# Side-chain edits at the interface between an antibody Fv and a cupin

The target is a cupin from Planctomycetota, possibly one domain of a larger protein. Its binding site combines loops with neighbouring strands, and the binder is an antibody Fv made of heavy-chain (HC) and light-chain (LC) variable domains.

Target sequence: MTISLVEFEPHATVEPHSHPHEQMGILLTGNLTFVIAGESHPVHAGGMWRIPGGVEHSAIAGSEAVQAIDIFHPVRADYQ

Starting design: VH: QVQLQESGPGLVKPSQTLSLTCSFSGFSLSTPGLLVGWIRQPSGKGLEWLAYIDYKDETSYNPSLKSRLTISKDTSKNQVSLKITSVTAADTAVYFCARGSSILFDYWGQGTLVTVSS VL: DIQMTQSTSSLSASVGDRVTITCRASQRIKNRLAWYQQKPGKAVKLLIYYADLLTSGVPSRFSGSGSGTDYTLTISSLQQEDFATYFCQQSYNKVFTFGQGTKLEIK

In silico complex, binder last:
Amino acid sequence: MTISLVEFEPHATVEPHSHPHEQMGILLTGNLTFVIAGESHPVHAGGMWRIPGGVEHSAIAGSEAVQAIDIFHPVRADYQ
Amino acid sequence: QVQLQESGPGLVKPSQTLSLTCSFSGFSLSTPGLLVGWIRQPSGKGLEWLAYIDYKDETSYNPSLKSRLTISKDTSKNQVSLKITSVTAADTAVYFCARGSSILFDYWGQGTLVTVSS
Amino acid sequence: DIQMTQSTSSLSASVGDRVTITCRASQRIKNRLAWYQQKPGKAVKLLIYYADLLTSGVPSRFSGSGSGTDYTLTISSLQQEDFATYFCQQSYNKVFTFGQGTKLEIK
């Protein structure tokens, strides 16, 4: 299991991608919109997400800076 | 706060290379998910995107102009540069740099006029 | 190459009117659509991104809608300060393309 603190500037964007790891997380500050398998999922502070392994997703930061905790299972060796 | 400012030569002769510099503050182009792009606007006309360079040094160019464009960055100086080779009168425009992401430009410079004249 | 068409180059309306500005892509762009406002002497301003997400500080009378190839900017109750030129912009496939612009004139 890999746990990371993630920070984004307002309006920063993570391109559509996929990975084998299951991804979960919680939004600490700001707002995010996840696009998961083509569906938009807005998330506000205190909100959580789960993305199954192999599913294409992207993320769009809103107009406030973002802090989030990302959780991957199994461990993401490329983050360590 | 986020600010961007363009600098350029003002006047360039046909066939020469136009060099532009974007100096910015309030963010770093090493920050994940960000990019800086160049957009131009001929007098009385619309906006035309030229190129971007992102936080991973990945570049993208307007396909119709790609052979004439080179974008680069100096992250330590908070600068992005654009070169346009073999300029003609059609390259006369106001040139903007802008911060953004893969889907948007949220902060724009004031623009700098470049005139191509013999 | 993806072309963006704003079929109306100029539009006149009165204060208080509901105004719509349309933008059509030559292919599907998966909501990678932004709207910008340009006024003489002012910096270009981002209004809407990802088709319908409102930028902070933009009045709520502005909204975006659409999907696939057809997108719309709506101003629900036009104000004096909304006199400007409006551009749509697509960002599909790492290429940015602007529409030609729609100049909004207030009667």
């Amino acid at each position: 299991m890999t746990i990371s603190l993630v920070e984004f500037e307002p309006h920063a964007t993570v391109e559509p991608h996929s990975h084998p790891h299951e991804q979960m997380g919680i939004l600490l500050t700001g707002n995010l919109t996840f696009v998961i398998a083509g569906e938009s999922h807005p998330v506000h502070a205190g909100g959580m997400w789960r993305i199954p392994g192999g599913v294409e997703h992207s993320a769009i930061a809103g107009s406030e800076a973002v802090q989030a905790i990302d959780i991957f299972h199994p461990v993401r060796a490329d983050y360590q | 706060q986020v600010q961007l400012q363009e600098s350029g030569p003002g006047l360039v002769k046909p066939s020469q290379t136009l060099s532009l510099t974007c100096s910015f503050s309030g963010f770093s182009l090493s920050t994940p998910g960000l990019l800086v792009g160049w957009i131009r606007q001929p007098s009385g006309k619309g906006l035309e995107w030229l190129a971007y360079i992102d936080y991973k040094d990945e570049t993208s160019y307007n396909p119709s102009l790609k052979s004439r464009l080179t974008i680069s960055k100096d992250t330590s100086k908070n600068q992005v540069s654009l070169k346009i080779t073999s300029v003609t009168a059609a390259d006369t425009a106001v040139y903007f740099c802008a911060r953004g992401s893969s889907i948007l430009f949220d902060y724009w410079g004031q623009g700098t006029l470049v005139t191509v004249s013999s | 190459d993806i072309q963006m068409t704003q079929s109306t180059s100029s539009l006149s309306a009165s204060v208080g009117d509901r105004v719509t500005i349309t933008c059509r892509a030559s292919q599907r762009i998966k909501n990678r659509l932004a709207w910008y406002q340009q006024k003489p002497g002012k910096a270009v301003k981002l209004l809407i991104y990802y088709a319908d997400l409102l930028t902070s500080g933009v009045p709520s009378r502005f909204s975006g809608s659409g999907s696939g190839t057809d997108y719309t900017l709506t101003i629900s109750s036009l104000q004096q300060e909304d006199f400007a030129t409006y551009f749509c912009q697509q960002s599909y496939n790492k290429v940015f393309t602007f529409g030609q612009g729609t100049k909004l004139e207030i009667k």

The site comprises the target stretch from F8 to E15, mostly loop, together with N31, T33, V35, S40 and the segment from I60 to S63. Binder residues are prefixed HC or LC and numbered sequentially along each chain. All structures and binding effects described here are computed, and none is measured. Each variant is made from, and compared with, the best design so far, called the baseline.

## LC Y50N

LC Y50N is predicted to be highly unfavorable for binding. The CDR-L2 tyrosine rests against target V35 and I60, whereas the asparagine variant cannot be placed reliably. A small polar amide is probably poor cover for these hydrophobic strand residues.

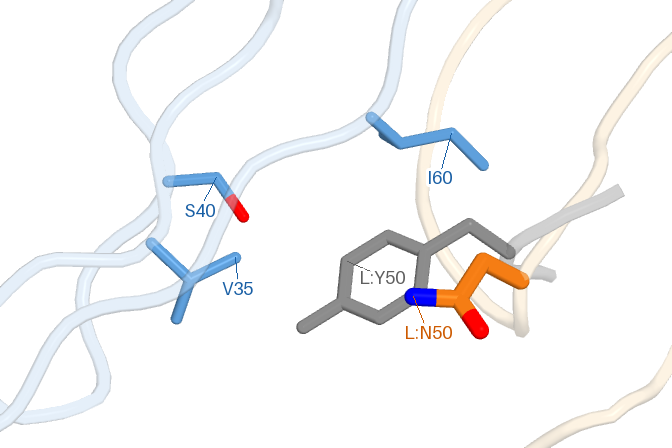
LC Y50N, with the old side chain in gray, the new one in orange, and target V35, S40 and I60 in blue. In every panel, a dashed line is a polar contact in that particular model; the text goes by what most predictions agree on, which may be fewer bonds.

## HC I103Y

After HC I103Y, the binder is expected to show roughly the baseline's affinity. Tyrosine preserves the CDR-H3 contact with target I60, reaches T13 and hydrogen-bonds to S58, while the HC S102 backbone gains a bond to target T13. The added contacts bring no evident advantage, and isoleucine stays.

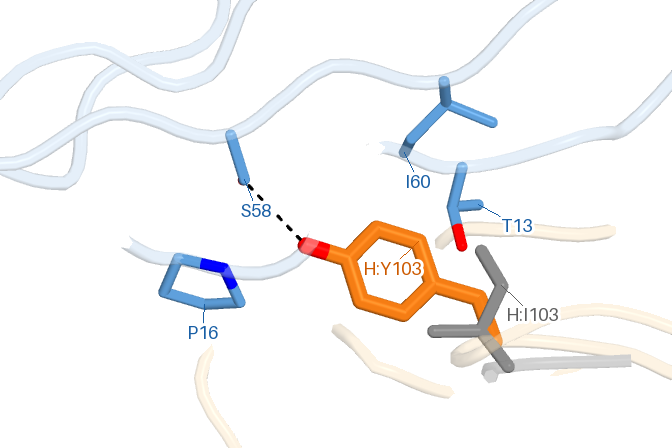
HC I103Y beside target T13, P16, S58 and I60.

## HC G33D + HC S101T

HC G33D + HC S101T greatly weakens predicted binding. In the baseline, HC G33 in CDR-H1 bonds backbone to backbone with target T13. HC S101 in CDR-H3 lies against target A12 and T13, hydrogen-bonding to T13 and the H11 backbone. The variant yields no trustworthy complex, and either larger residue might crowd this loop.

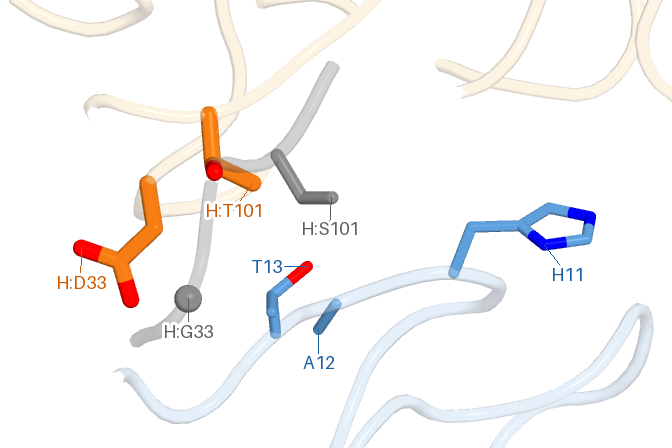
HC G33D + HC S101T near target H11, A12 and T13.

## LC Y49P

Carrying LC Y49P, the binder forms a modelled interaction far weaker than the baseline's. This framework tyrosine contacts target H11 and I60, and its replacement leaves the binding geometry uncertain. Proline removes the aromatic surface and may also distort the backbone leading into CDR-L2.

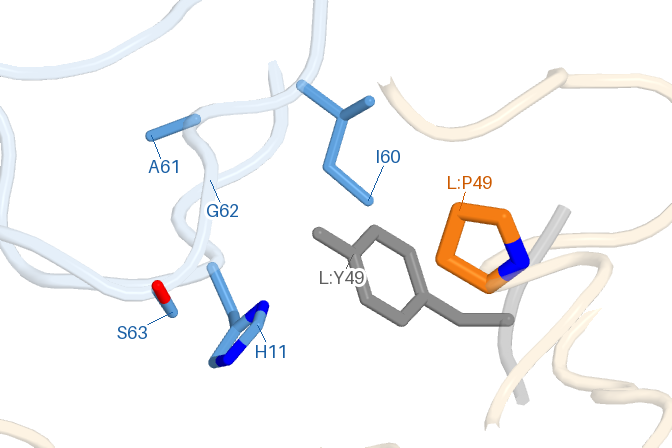
LC Y49P with target H11 and I60 through S63.

## HC S101R

HC S101R is computed to be strongly unfavorable for binding. Serine fits closely against target H11, A12 and T13, and no dependable arrangement emerges with arginine. The long side chain probably lacks room, despite the nearby negative charge of target E9.

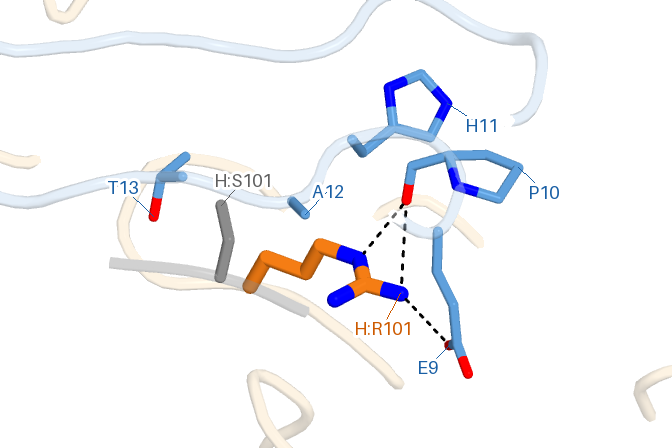
HC S101R alongside target E9 through T13.

## HC S101T + HC D106S

After HC S101T + HC D106S, the binder shows a large predicted loss in affinity. Both original CDR-H3 residues hydrogen-bond to target H11, which HC D106 also packs against. Disturbing the surroundings of this histidine is a plausible cause, but the variant's placement is uncertain and the edits cannot be separated here.

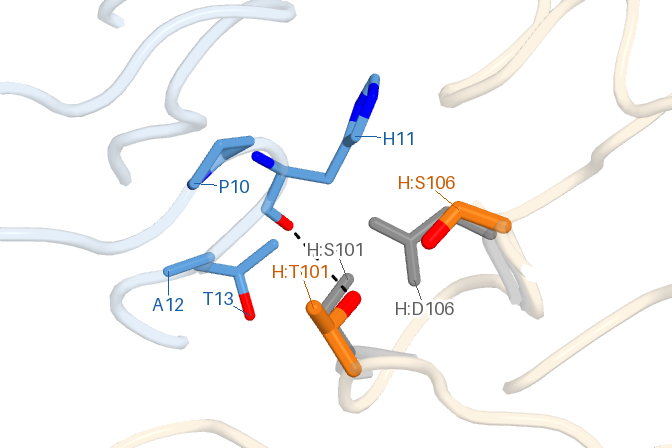
HC S101T + HC D106S around target P10 through T13.

## HC S101L

HC S101L sharply weakens binding in the model, and no convincing complex results. Leucine lacks serine's hydroxyl and adds bulk beside target H11 and T13. Like arginine, it suggests a tight space suited to a small polar residue.

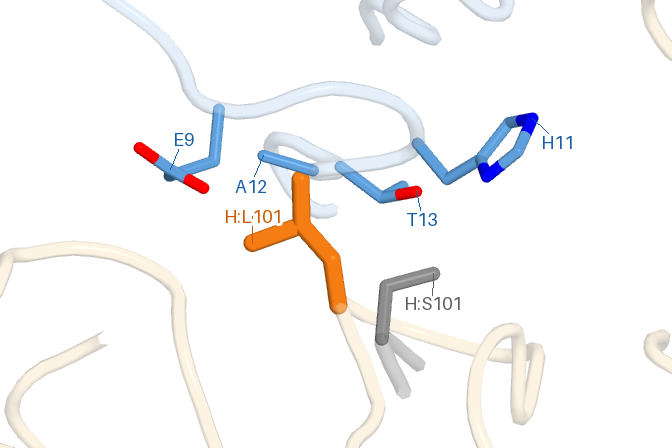
HC S101L, superimposed on the baseline's pose, with target E9, H11, A12 and T13.

## HC L34I

With HC L34I, the predicted interaction is stronger than the baseline's. Both isomers contact target E9 and A12 from CDR-H1, and the gains appear elsewhere: HC S102 packs against target E15, and LC R32 forms a salt bridge with it. Branching nearer the backbone may subtly change how the Fv sits. This variant becomes the baseline.

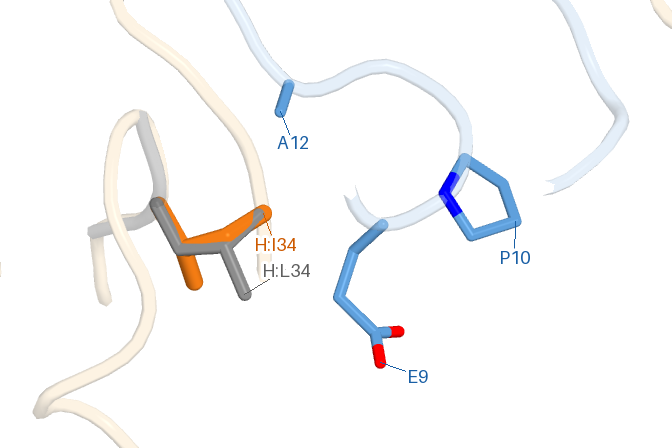
HC L34I next to target E9, P10 and A12.

## LC T55L

LC T55L is predicted to be very unfavorable for binding. The CDR-L2 threonine only grazes target H11 and S63, yet the leucine variant has no well-defined binding mode. Such marginal contacts do not explain so large a loss.

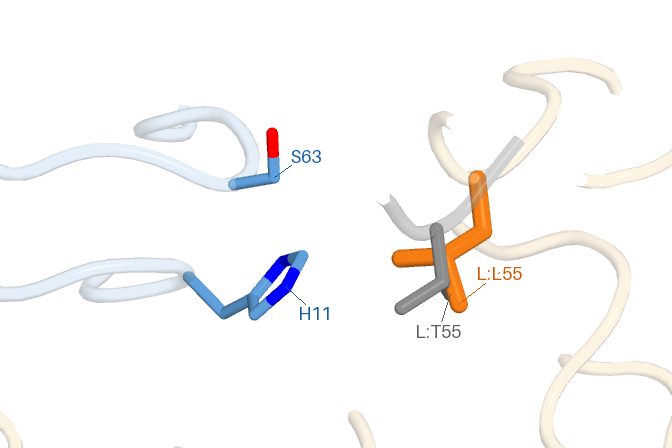
LC T55L near target H11 and S63.

## HC T31S

After HC T31S, the binder is expected to gain affinity over the baseline. Threonine leans on target E9, while serine scarcely reaches it, and neighbouring HC P32 now meets target F8. Removing the methyl group may let CDR-H1 settle toward that aromatic ring. The edit is carried forward.

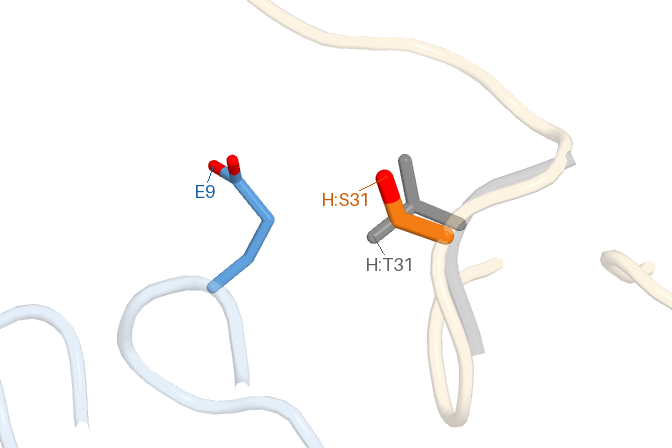
HC T31S beside target E9.

## HC D106P + LC R32K

HC D106P + LC R32K weakens computed binding. Proline still touches target H11 but gives up aspartate's hydrogen bond. In CDR-L1, lysine loses arginine's salt bridge to target E15 and merely brushes P16.

Target E9 also loses HC I34 packing and its salt bridge with HC R99, while target T13 trades its bond with HC S101 for one with HC S102 and contact with HC I103. The lost charge pairs may matter, but neither edit is isolated.

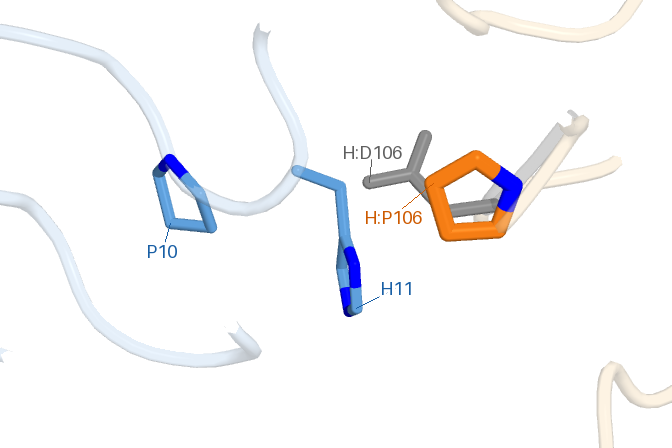
HC D106P with target P10 and H11.

## HC S101T

Carrying HC S101T alone, the binder forms a weaker predicted interaction than the baseline. Threonine keeps the hydrogen bond to target T13 and lies against H11 and A12, but no longer bonds to the H11 backbone. The backbone bond between HC G33 and target T13 also disappears, suggesting that even an extra methyl group pushes the loops apart.

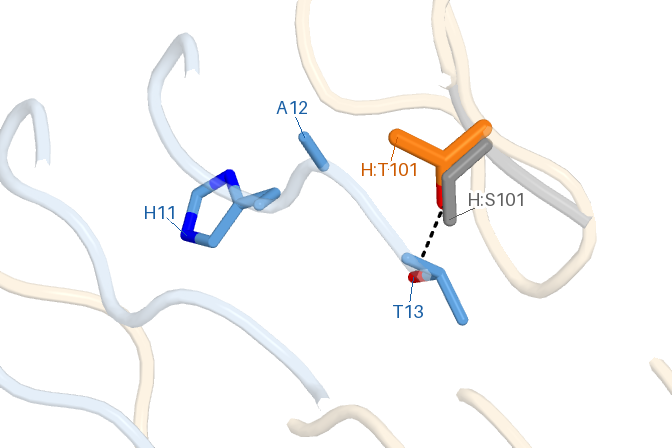
HC S101T beside target H11, A12 and T13.

## HC S31F + HC S101T

HC S31F + HC S101T is highly unfavorable for modelled binding. Phenylalanine makes fuller contact with target E9 than serine does, but threonine only packs against target H11, without the former hydrogen bonds. HC P32, HC G33 and HC I34 lose their respective contacts with target F8, T13 and A12. The loss exceeds that of HC S101T alone, so the bulky ring probably helps displace CDR-H1.

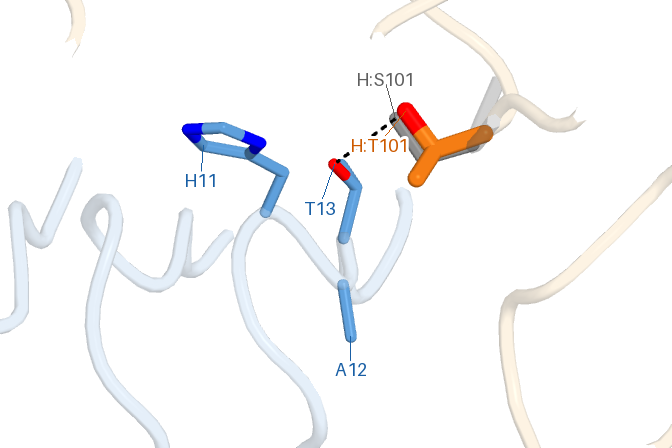
HC S101T in the paired variant, with target H11, A12 and T13.

## HC L104V + LC Y50F

After HC L104V + LC Y50F, predicted affinity falls below the baseline's. Phenylalanine retains tyrosine's contacts with target V35 and I60, whereas valine in CDR-H3 hardly reaches target H11, on which leucine rests. Shortening that side chain is the more visible cause, although the missing hydroxyl could contribute.

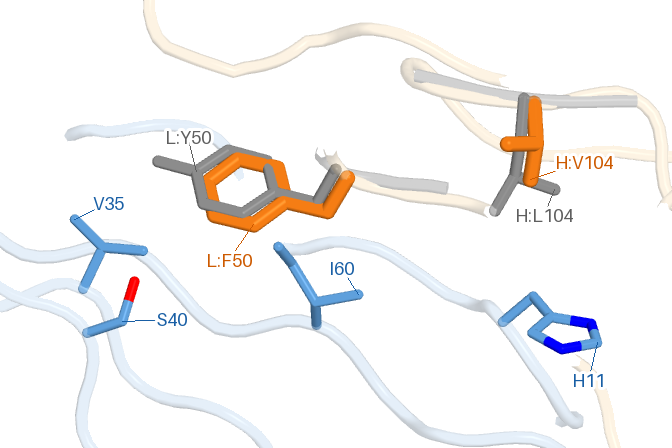
HC L104V + LC Y50F with target H11, V35, S40 and I60.

## HC P32I + HC D106A

HC P32I + HC D106A is predicted to strengthen binding. Isoleucine takes over proline's contact with target F8, and alanine stays against target H11 without aspartate's hydrogen bond. HC R99 gains a bond to the target H11 backbone as HC S101 loses its own, and target E9 loses the HC R99 salt bridge and HC I34 packing.

A better nonpolar fit, or a lower cost of burying charge, might outweigh these losses, but the contacts do not settle the cause. Both edits enter the baseline, with neither credited alone.

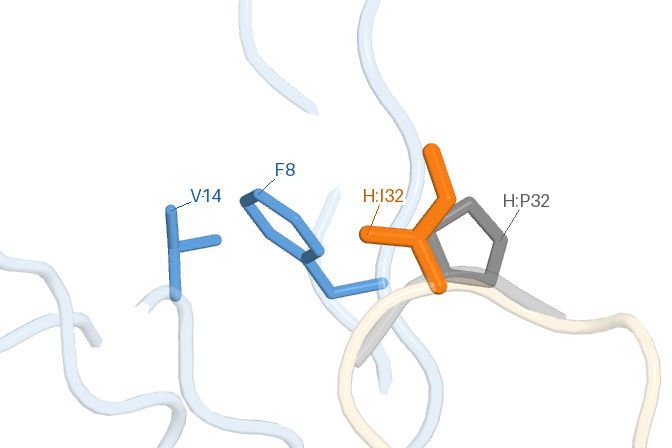
HC P32I near target F8 and V14.

## HC S31H + HC I103V

With HC S31H + HC I103V, the computed interaction is weaker than the baseline's. Histidine adds packing and a hydrogen bond at target E9, while valine only skims target T13 and I60, giving up isoleucine's closer fit on I60. Either reduced hydrophobic contact or added bulk in CDR-H1 could be responsible.

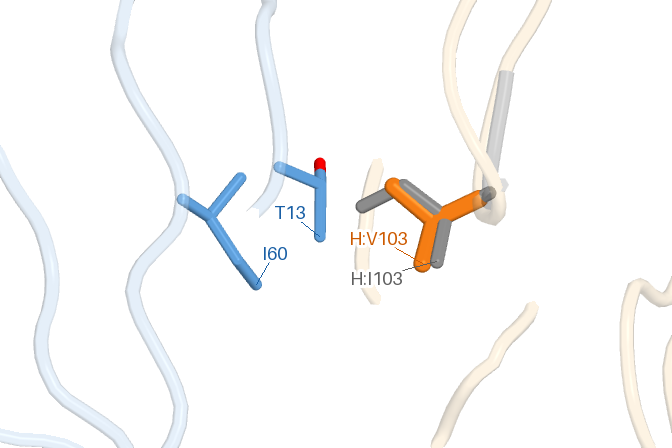
HC I103V beside target T13 and I60.

## HC G33P + LC L53I

HC G33P + LC L53I is expected to be severely unfavorable for binding. In the baseline, glycine bonds to the target T13 backbone and the CDR-L2 leucine contacts target T33. The variant cannot be positioned with confidence. Proline restricts the backbone and lacks an amide hydrogen, which could break the glycine's pairing, though the LC edit may share responsibility.

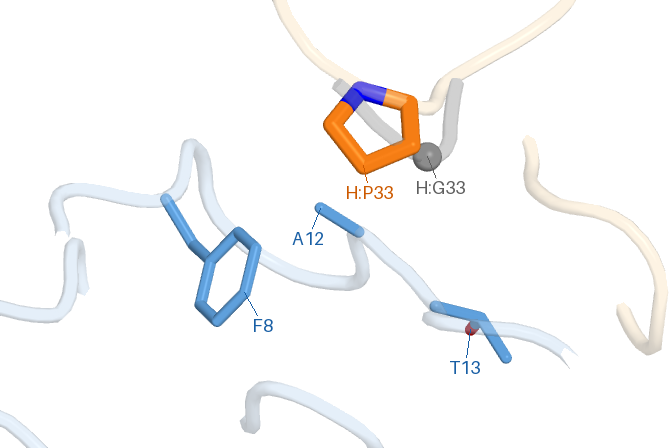
HC G33P with target F8, A12 and T13.

## LC L53D

After LC L53D, the binder shows a large loss in predicted affinity. Leucine sits against target T33, which aspartate only just reaches. The edit probably both removes nonpolar packing and places a charge where it is poorly compensated.

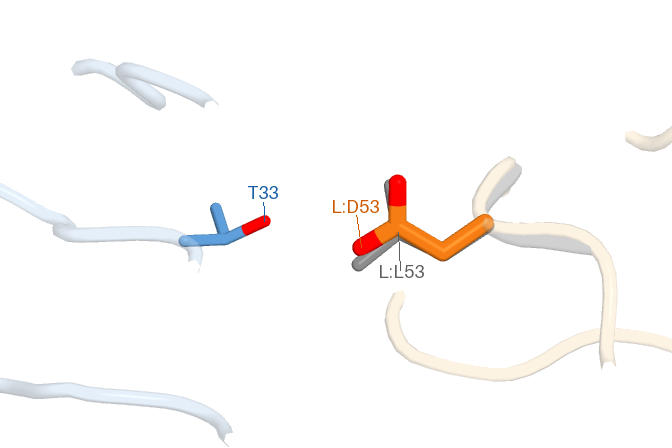
LC L53D beside target T33.

## HC T31S + HC P32I + HC L34I + HC D106A

The best design overall carries these HC edits with an unchanged LC, and it is predicted to bind far better than the starting design.

Final design: VH: QVQLQESGPGLVKPSQTLSLTCSFSGFSLSSIGILVGWIRQPSGKGLEWLAYIDYKDETSYNPSLKSRLTISKDTSKNQVSLKITSVTAADTAVYFCARGSSILFAYWGQGTLVTVSS VL: DIQMTQSTSSLSASVGDRVTITCRASQRIKNRLAWYQQKPGKAVKLLIYYADLLTSGVPSRFSGSGSGTDYTLTISSLQQEDFATYFCQQSYNKVFTFGQGTKLEIK

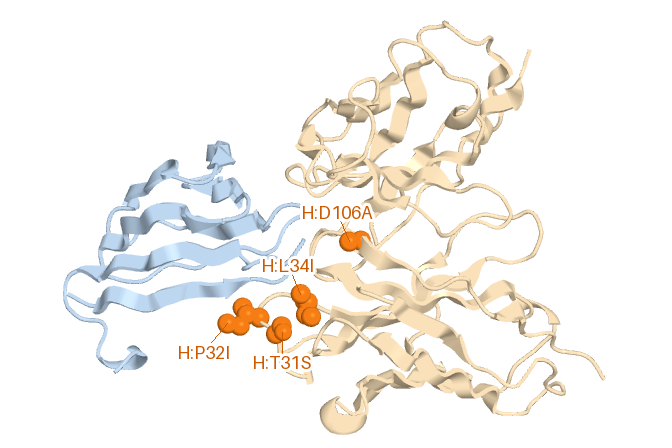
The final complex, with the target in pale blue, the binder in pale orange and side chains that differ from the start as orange spheres.

## What the target wants from a binder

The predictions favor small residues against the target loop from H11 to T13: glycine at HC 33 for backbone pairing and serine at HC 101 for hydrogen bonding in little space. Nearby, they prefer serine at HC 31 and isoleucine at HC 34, along with the combination of HC I32 on target F8 and HC A106 on target H11. Polar contacts run from HC R99 to the backbone of target P10 and H11, and from HC S102 and LC R32 to target E15.

Elsewhere, the predictions favor substantial nonpolar side chains: aromatic LC Y49 and LC Y50 over target H11, V35 and I60, LC L53 on target T33, and probably HC L104 on target H11. Isoleucine and tyrosine serve about equally at HC 103. The changes to avoid are enlarging HC 101 and introducing proline at LC 49, asparagine at LC 50, aspartate at LC 53 or leucine at LC 55. Across these variants, close fit appears to be a better guide to predicted affinity than added hydrogen bonds.